# Fitting a helical minibinder to a bacterial polyketide cyclase

The site on this bacterial polyketide cyclase posed a problem of mixed chemistry. A helical stretch rich in aromatic and aliphatic side chains lay beside an asparagine and several basic residues, so a binder had to cover nonpolar surface while accommodating groups that are costly to remove from water.

Target sequence: MAHYRTTISSTWDAMTAFAYMADFSNAATWDPGVVTARQVSSSDVGLGTRFELLASFNGRQLPLTYEVTVFEPPRRVVLRAETDMVLSVDEITFSPSAQGCEVTYDADLRTRGWFKLTAPVIALLFKGIGTRARVGLERELNP

Starting minibinder, 89 residues: SEEEMQKLEREAKEEIESQDFGVEDRGSIEKLIEFSEDVLAGTEEKLARLSGEEDKEERELNEKIYRLTKVQLPAFRKQLEKAKEKEKQ

Every statement about binding came from a prediction, and the structures were likewise computed rather than measured.

In the starting model, the binder's first helix and the following loop lay against target W114 and L117. Its second helix ran from target W114 and F115 to R60 and N58, and its third reached from target L117 to R132. Each variant was built on, and compared with, the best design so far, called the current lead.

## 1. S28→A + K31→E + K46→I + S51→T

Together, these mutations tightened the binder's predicted hold, and the variant became the current lead. Binder A28 kept serine's contact with target W114, whereas E31 gave up a salt bridge to target D84 and contact with F115. Binder I46 rested against target N58 instead of hydrogen bonding to it, and position 51 stayed outside the interface. Removing the lysine at 46 may have relieved repulsion from target R132, although no mutation was tested separately.

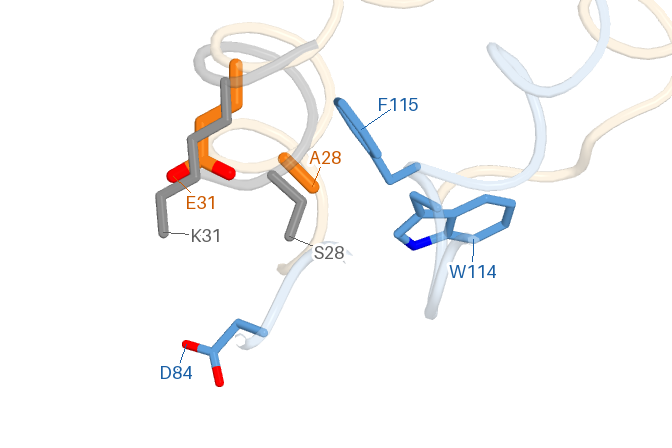
K31→E and S28→A near target D84, W114 and F115, with old side chains gray, new ones orange and target residues blue. Each close-up shows one of several predicted models, with close polar atoms joined by dashes; the text follows the consensus of the predictions, so the two can differ.

## 2. D25→E

The modelled complex suggested that D25→E left binding about unchanged, so the lead was retained. Aspartate had lain against target W114 and hydrogen bonded to it, while the longer glutamate only grazed it. That hydrogen bond therefore appeared dispensable.

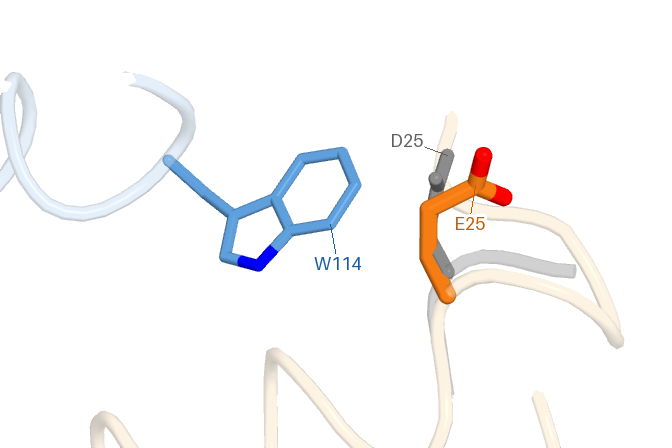
D25→E beside target W114.

## 3. G42→Q

Predicted binding after G42→Q was weaker, and the mutation was dropped. Glutamine made fuller contact with target N58 than glycine had, but binder T43 lost its hydrogen bond to that residue and binder I46 lost its contact. The added side chain may have crowded out its neighbours.

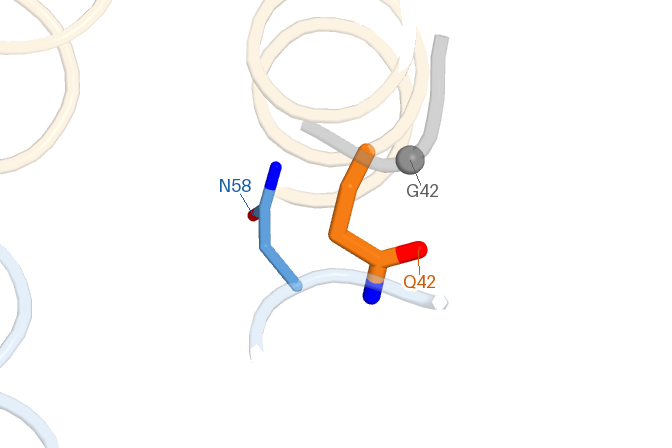
G42→Q beside target N58.

## 4. V23→P + A28→E + N62→Y + A83→V

With these mutations, the binder was expected to bind less readily, and the lead stood. Binder E28 gained a hydrogen bond to the backbone of target W114, while Y62 bonded to target R132 in place of N58. Positions 23 and 83 made no lasting contact. Losing the bond to N58, or placing proline in the second helix, could have outweighed the gains.

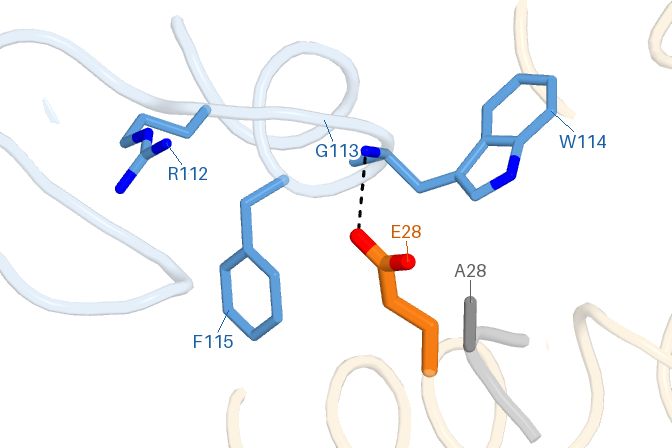
A28→E near target R112, G113, W114 and F115.

## 5. E15→Q + E58→M + N62→A + L68→V

This combination made the predicted hold far looser and was discarded. Binder M58 lost the salt bridge to target R132, and both A62 and the unchanged T43 lost hydrogen bonds to target N58. Binder Q15 still met target L117, while V68 moved from target P120 to V121. The loss of polar pairings was a plausible cause, though it was not isolated.

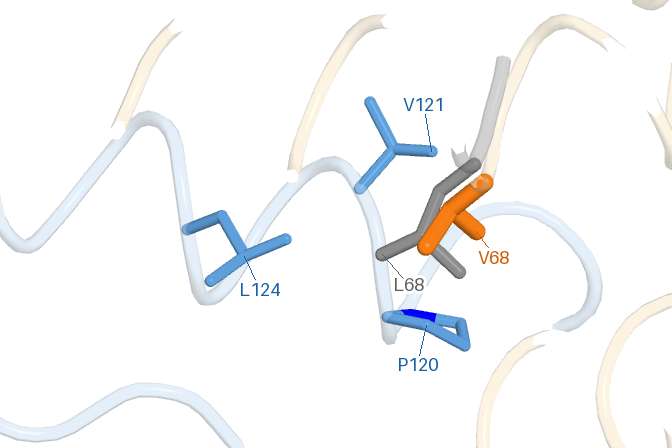
L68→V near target P120, V121 and L124.

## 6. F21→L

Modelling indicated that F21→L made little difference to binding, and it was not kept. Leucine preserved contact with target W114 but no longer reached L117, which other binder residues still covered.

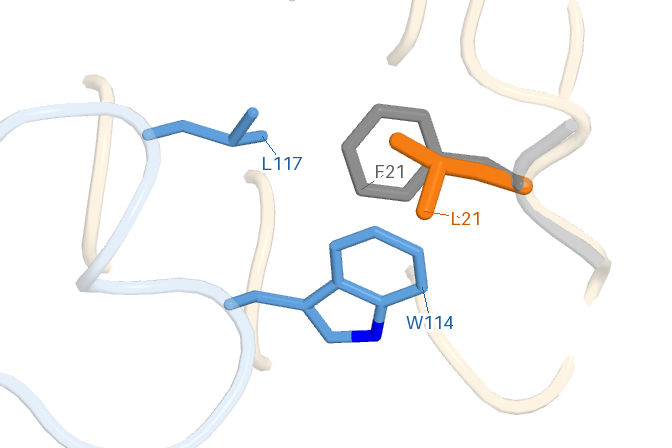
F21→L beside target W114 and L117.

## 7. F35→Q

Computed binding after F35→Q was about the same, leaving the lead in place. Glutamine retained contact with target R60 and F115 but lost T118 and I122. The contacts did not explain why giving up this nonpolar packing cost so little.

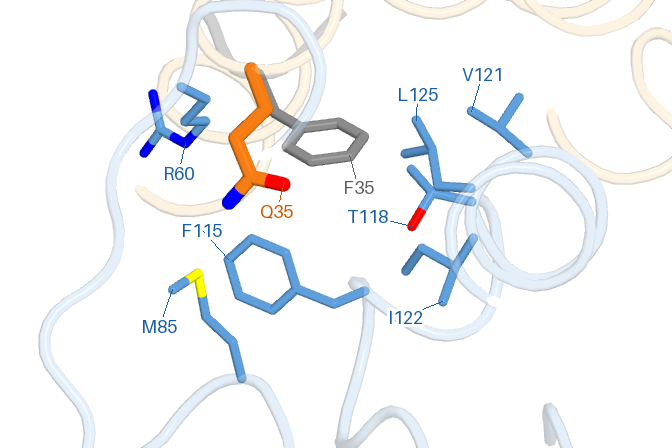
F35→Q among target R60, F115, T118 and I122.

## 8. F35→I

Carrying F35→I, the binder was predicted to bind much as before, and phenylalanine stayed. Isoleucine, like glutamine, reached only target R60 and F115. Position 35 thus seemed not to require an aromatic ring.

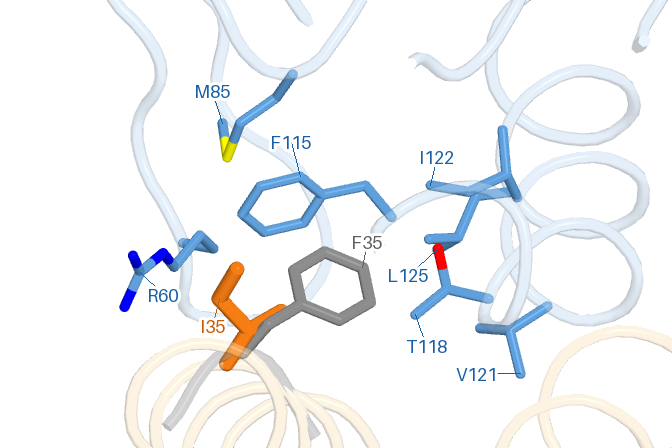
F35→I among target R60, F115, T118 and I122.

## 9. D25→T + F35→E + L61→I + K64→F

The predicted effect of this set was a far looser hold, and it was rejected. In the lead, these positions had touched target residues including W114, F115 and L124, but the variant could not be placed reliably on the target, so its contacts were unknown. A carboxylate at 35 may have been costly beside nonpolar surface, although this remained conjecture.

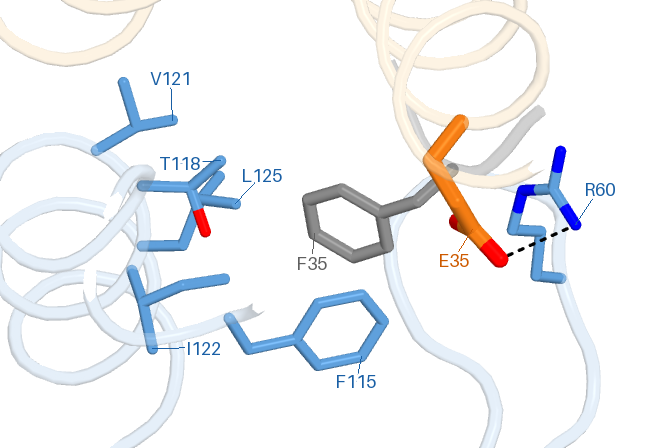
F35→E with target R60, F115, T118 and I122.

## 10. D25→Y + L32→M + F35→Y + L68→M

The model suggested that these mutations greatly loosened binding, so none was kept. Binder Y25 lost the hydrogen bond to target W114, binder Q19 lost contact with the same residue, and Y35 no longer met target F115. The methionines at 32 and 68 added contacts with target L117 and V121, respectively. Since variant 2 had shed that hydrogen bond harmlessly, a poor combined fit of the bulkier or longer side chains seemed the likelier explanation.

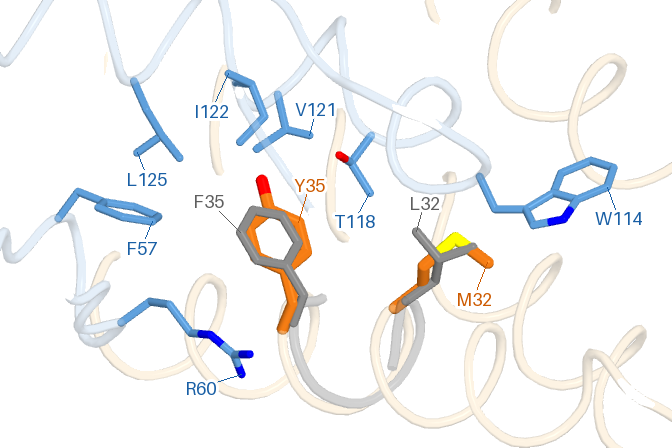
F35→Y and L32→M near target R60, W114, T118 and I122.

## 11. T69→L

Predicted binding after T69→L was stronger, and this variant became the current lead. Threonine had scarcely reached target V121, whereas leucine packed against it. Binder L68 also gained contact with target V121, and binder V39 with target L125, although binder F76 lost target T118. Replacing a small polar side chain with a longer aliphatic one probably filled a gap over the hydrophobic helix.

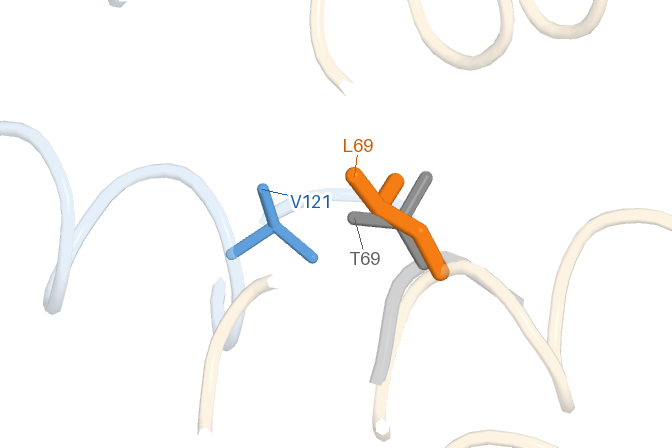
T69→L beside target V121.

## 12. E34→S

With E34→S, the binder was expected to bind about as readily as the new lead, which was retained. Glutamate had only brushed target R60. Serine formed a backbone hydrogen bond with it, apparently without net benefit.

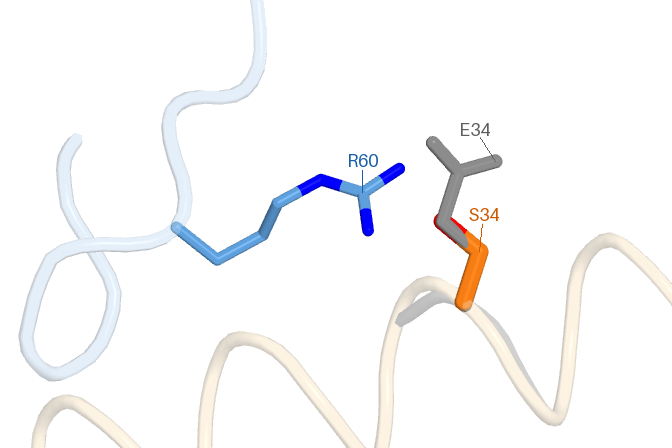
E34→S beside target R60.

## 13. Q19→V + F21→L + T43→D + I65→V

These mutations left the computed hold far looser and were set aside. Binder V19 and L21 both lost target L117, and D43 lost the hydrogen bond to target N58. Binder V65 still met target L124 and L125, but binder V39 no longer reached L125. F21→L alone had been neutral in the previous lead, which pointed to the other mutations or to their combination.

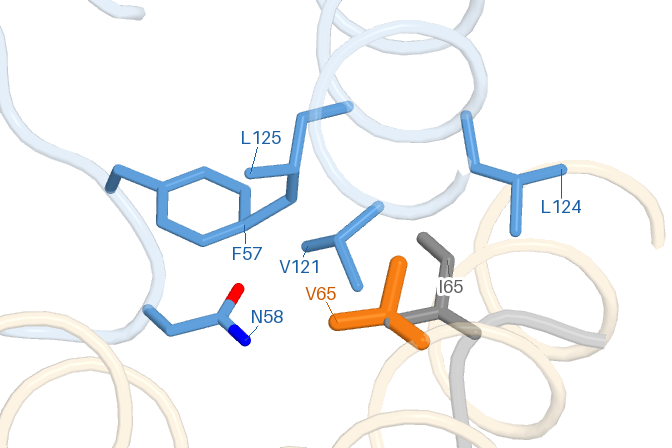
I65→V near target N58, V121, L124 and L125.

## 14. E31→D

The modelled complex showed no appreciable change in binding with E31→D, and the lead stood. Neither acidic side chain engaged the target steadily. A backbone hydrogen bond appeared between binder E34 and target R60, again with no evident gain.

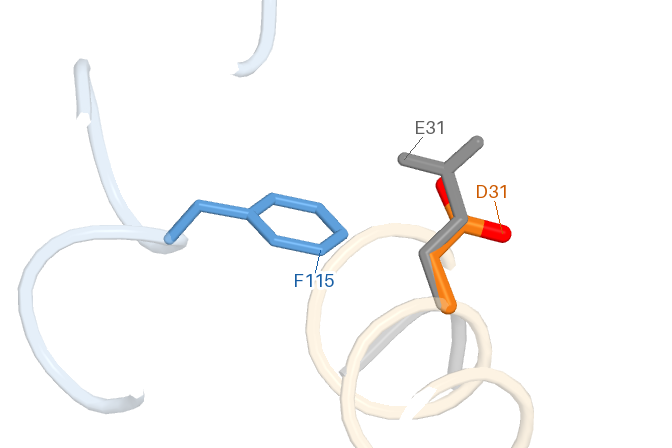
E31→D near target F115.

## 15. F21→I

Binding after F21→I was predicted to be about the same, so it was not adopted. Isoleucine kept target W114 and lost L117, as leucine had, while binder I29 gained contact with W114. Either aliphatic residue seemed an adequate substitute for the ring.

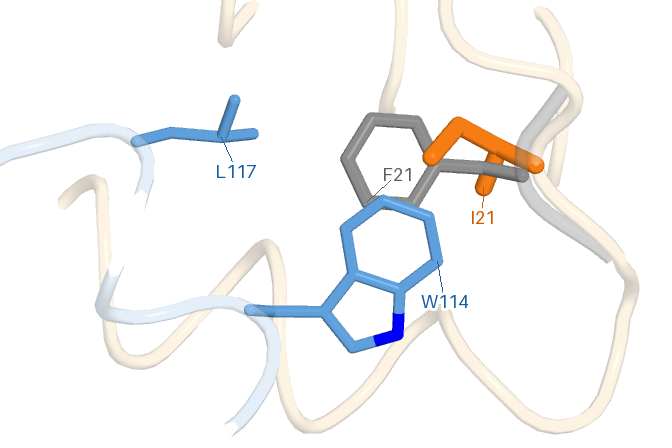
F21→I beside target W114 and L117.

## 16. E31→A

Bearing E31→A, the binder was computed to bind much as before, and glutamate remained. Alanine added a contact with target F115, perhaps burying too little surface to matter.

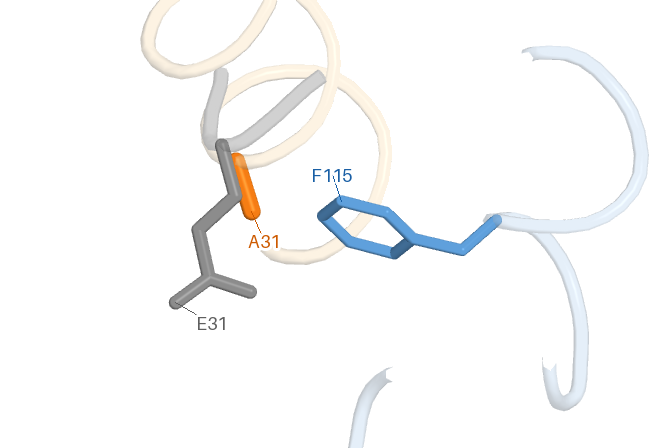
E31→A beside target F115.

## 17. E34→D + L61→F + I65→S + Q72→T

This set loosened the predicted hold and was not carried forward. Binder F61 and S65 both lost target L124, with the phenylalanine lying against target K127 and G128. Binder T72 lacked glutamine's hydrogen bond to the backbone of target L117, while D34 gained a backbone bond with target R60. A poorer fit of the third helix was a reasonable inference, though no single mutation could be blamed.

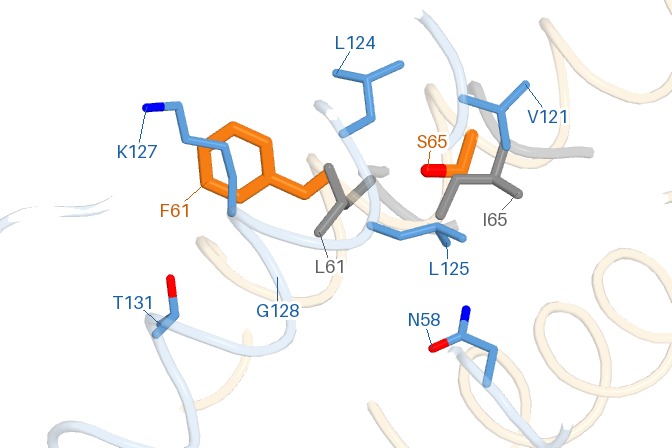
L61→F and I65→S near target L124, L125, K127 and G128.

## 18. E31→T + E34→M + F35→L + I65→T

Modelling suggested that these mutations loosened binding greatly, and the lead was unchanged. Binder T31 gained target F115, M34 made no steady contact, and L35 exchanged target R60 and I122 for M85. Binder T65 only skimmed target L124 and L125, where isoleucine had packed, and binder V39 also lost L125. Because positions 31, 34 and 35 had tolerated other single mutations, suspicion fell on the polar residue at 65, without proof.

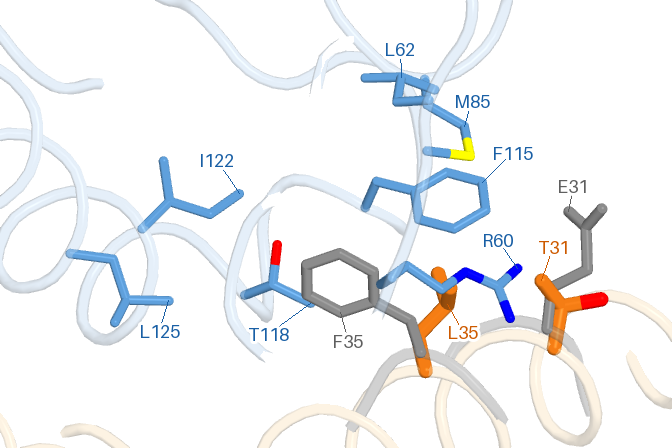
F35→L and E31→T near target R60, M85, F115 and I122.

## The final design and what the predictions favored

Variant 11 was the best overall, carrying S28→A + K31→E + K46→I + S51→T + T69→L. Its interface was modelled with confidence, and its predicted binding was far stronger than that of the starting design.

Final sequence: SEEEMQKLEREAKEEIESQDFGVEDRGAIEELIEFSEDVLAGTEEILARLTGEEDKEERELNEKIYRLLKVQLPAFRKQLEKAKEKEKQ

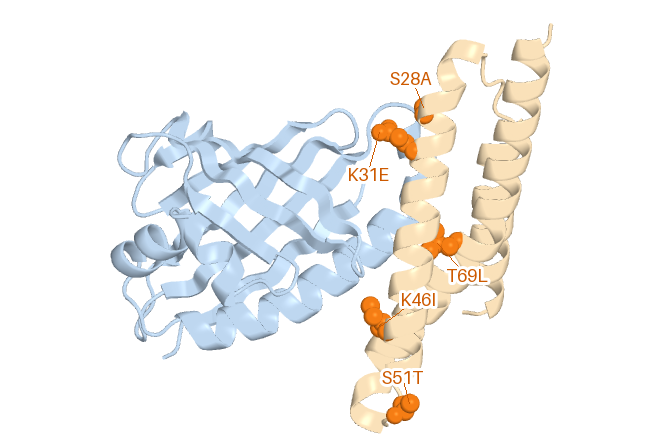
The final complex, with the target pale blue, the binder pale orange and side chains that differ from the start as orange spheres.

The predictions favored continuous nonpolar cover over the target's helical stretch. The clearest evidence was for leucine at binder position 69, against target V121. Beside it, binder L61, I65, L68 and V39 covered target P120, V121, L124 and L125, while binder I16, F21, L32 and F76 covered target W114, F115 and L117. Every variant that shortened I65 fared worse, although each carried other mutations too.

Around this core, the favored design supplied polar partners: binder T43 and N62 for target N58, binder Q72 for the backbone of target L117, and the acidic binder residues D38 and E58 for target R60 and R132. It also had an uncharged residue at 46. None of these features was tested alone. Binder positions 21, 25, 31, 34 and 35 accepted the single mutations tried, without predicted gain.

The predictions argued against glutamine in place of binder G42 and, less directly, against disturbing the hydrogen bonds to target N58, placing small polar residues at binder position 65, or changing several packing residues at once. An added contact was not in itself a sign of stronger predicted binding, and the one mutation that helped alone put a nonpolar side chain against nonpolar target surface.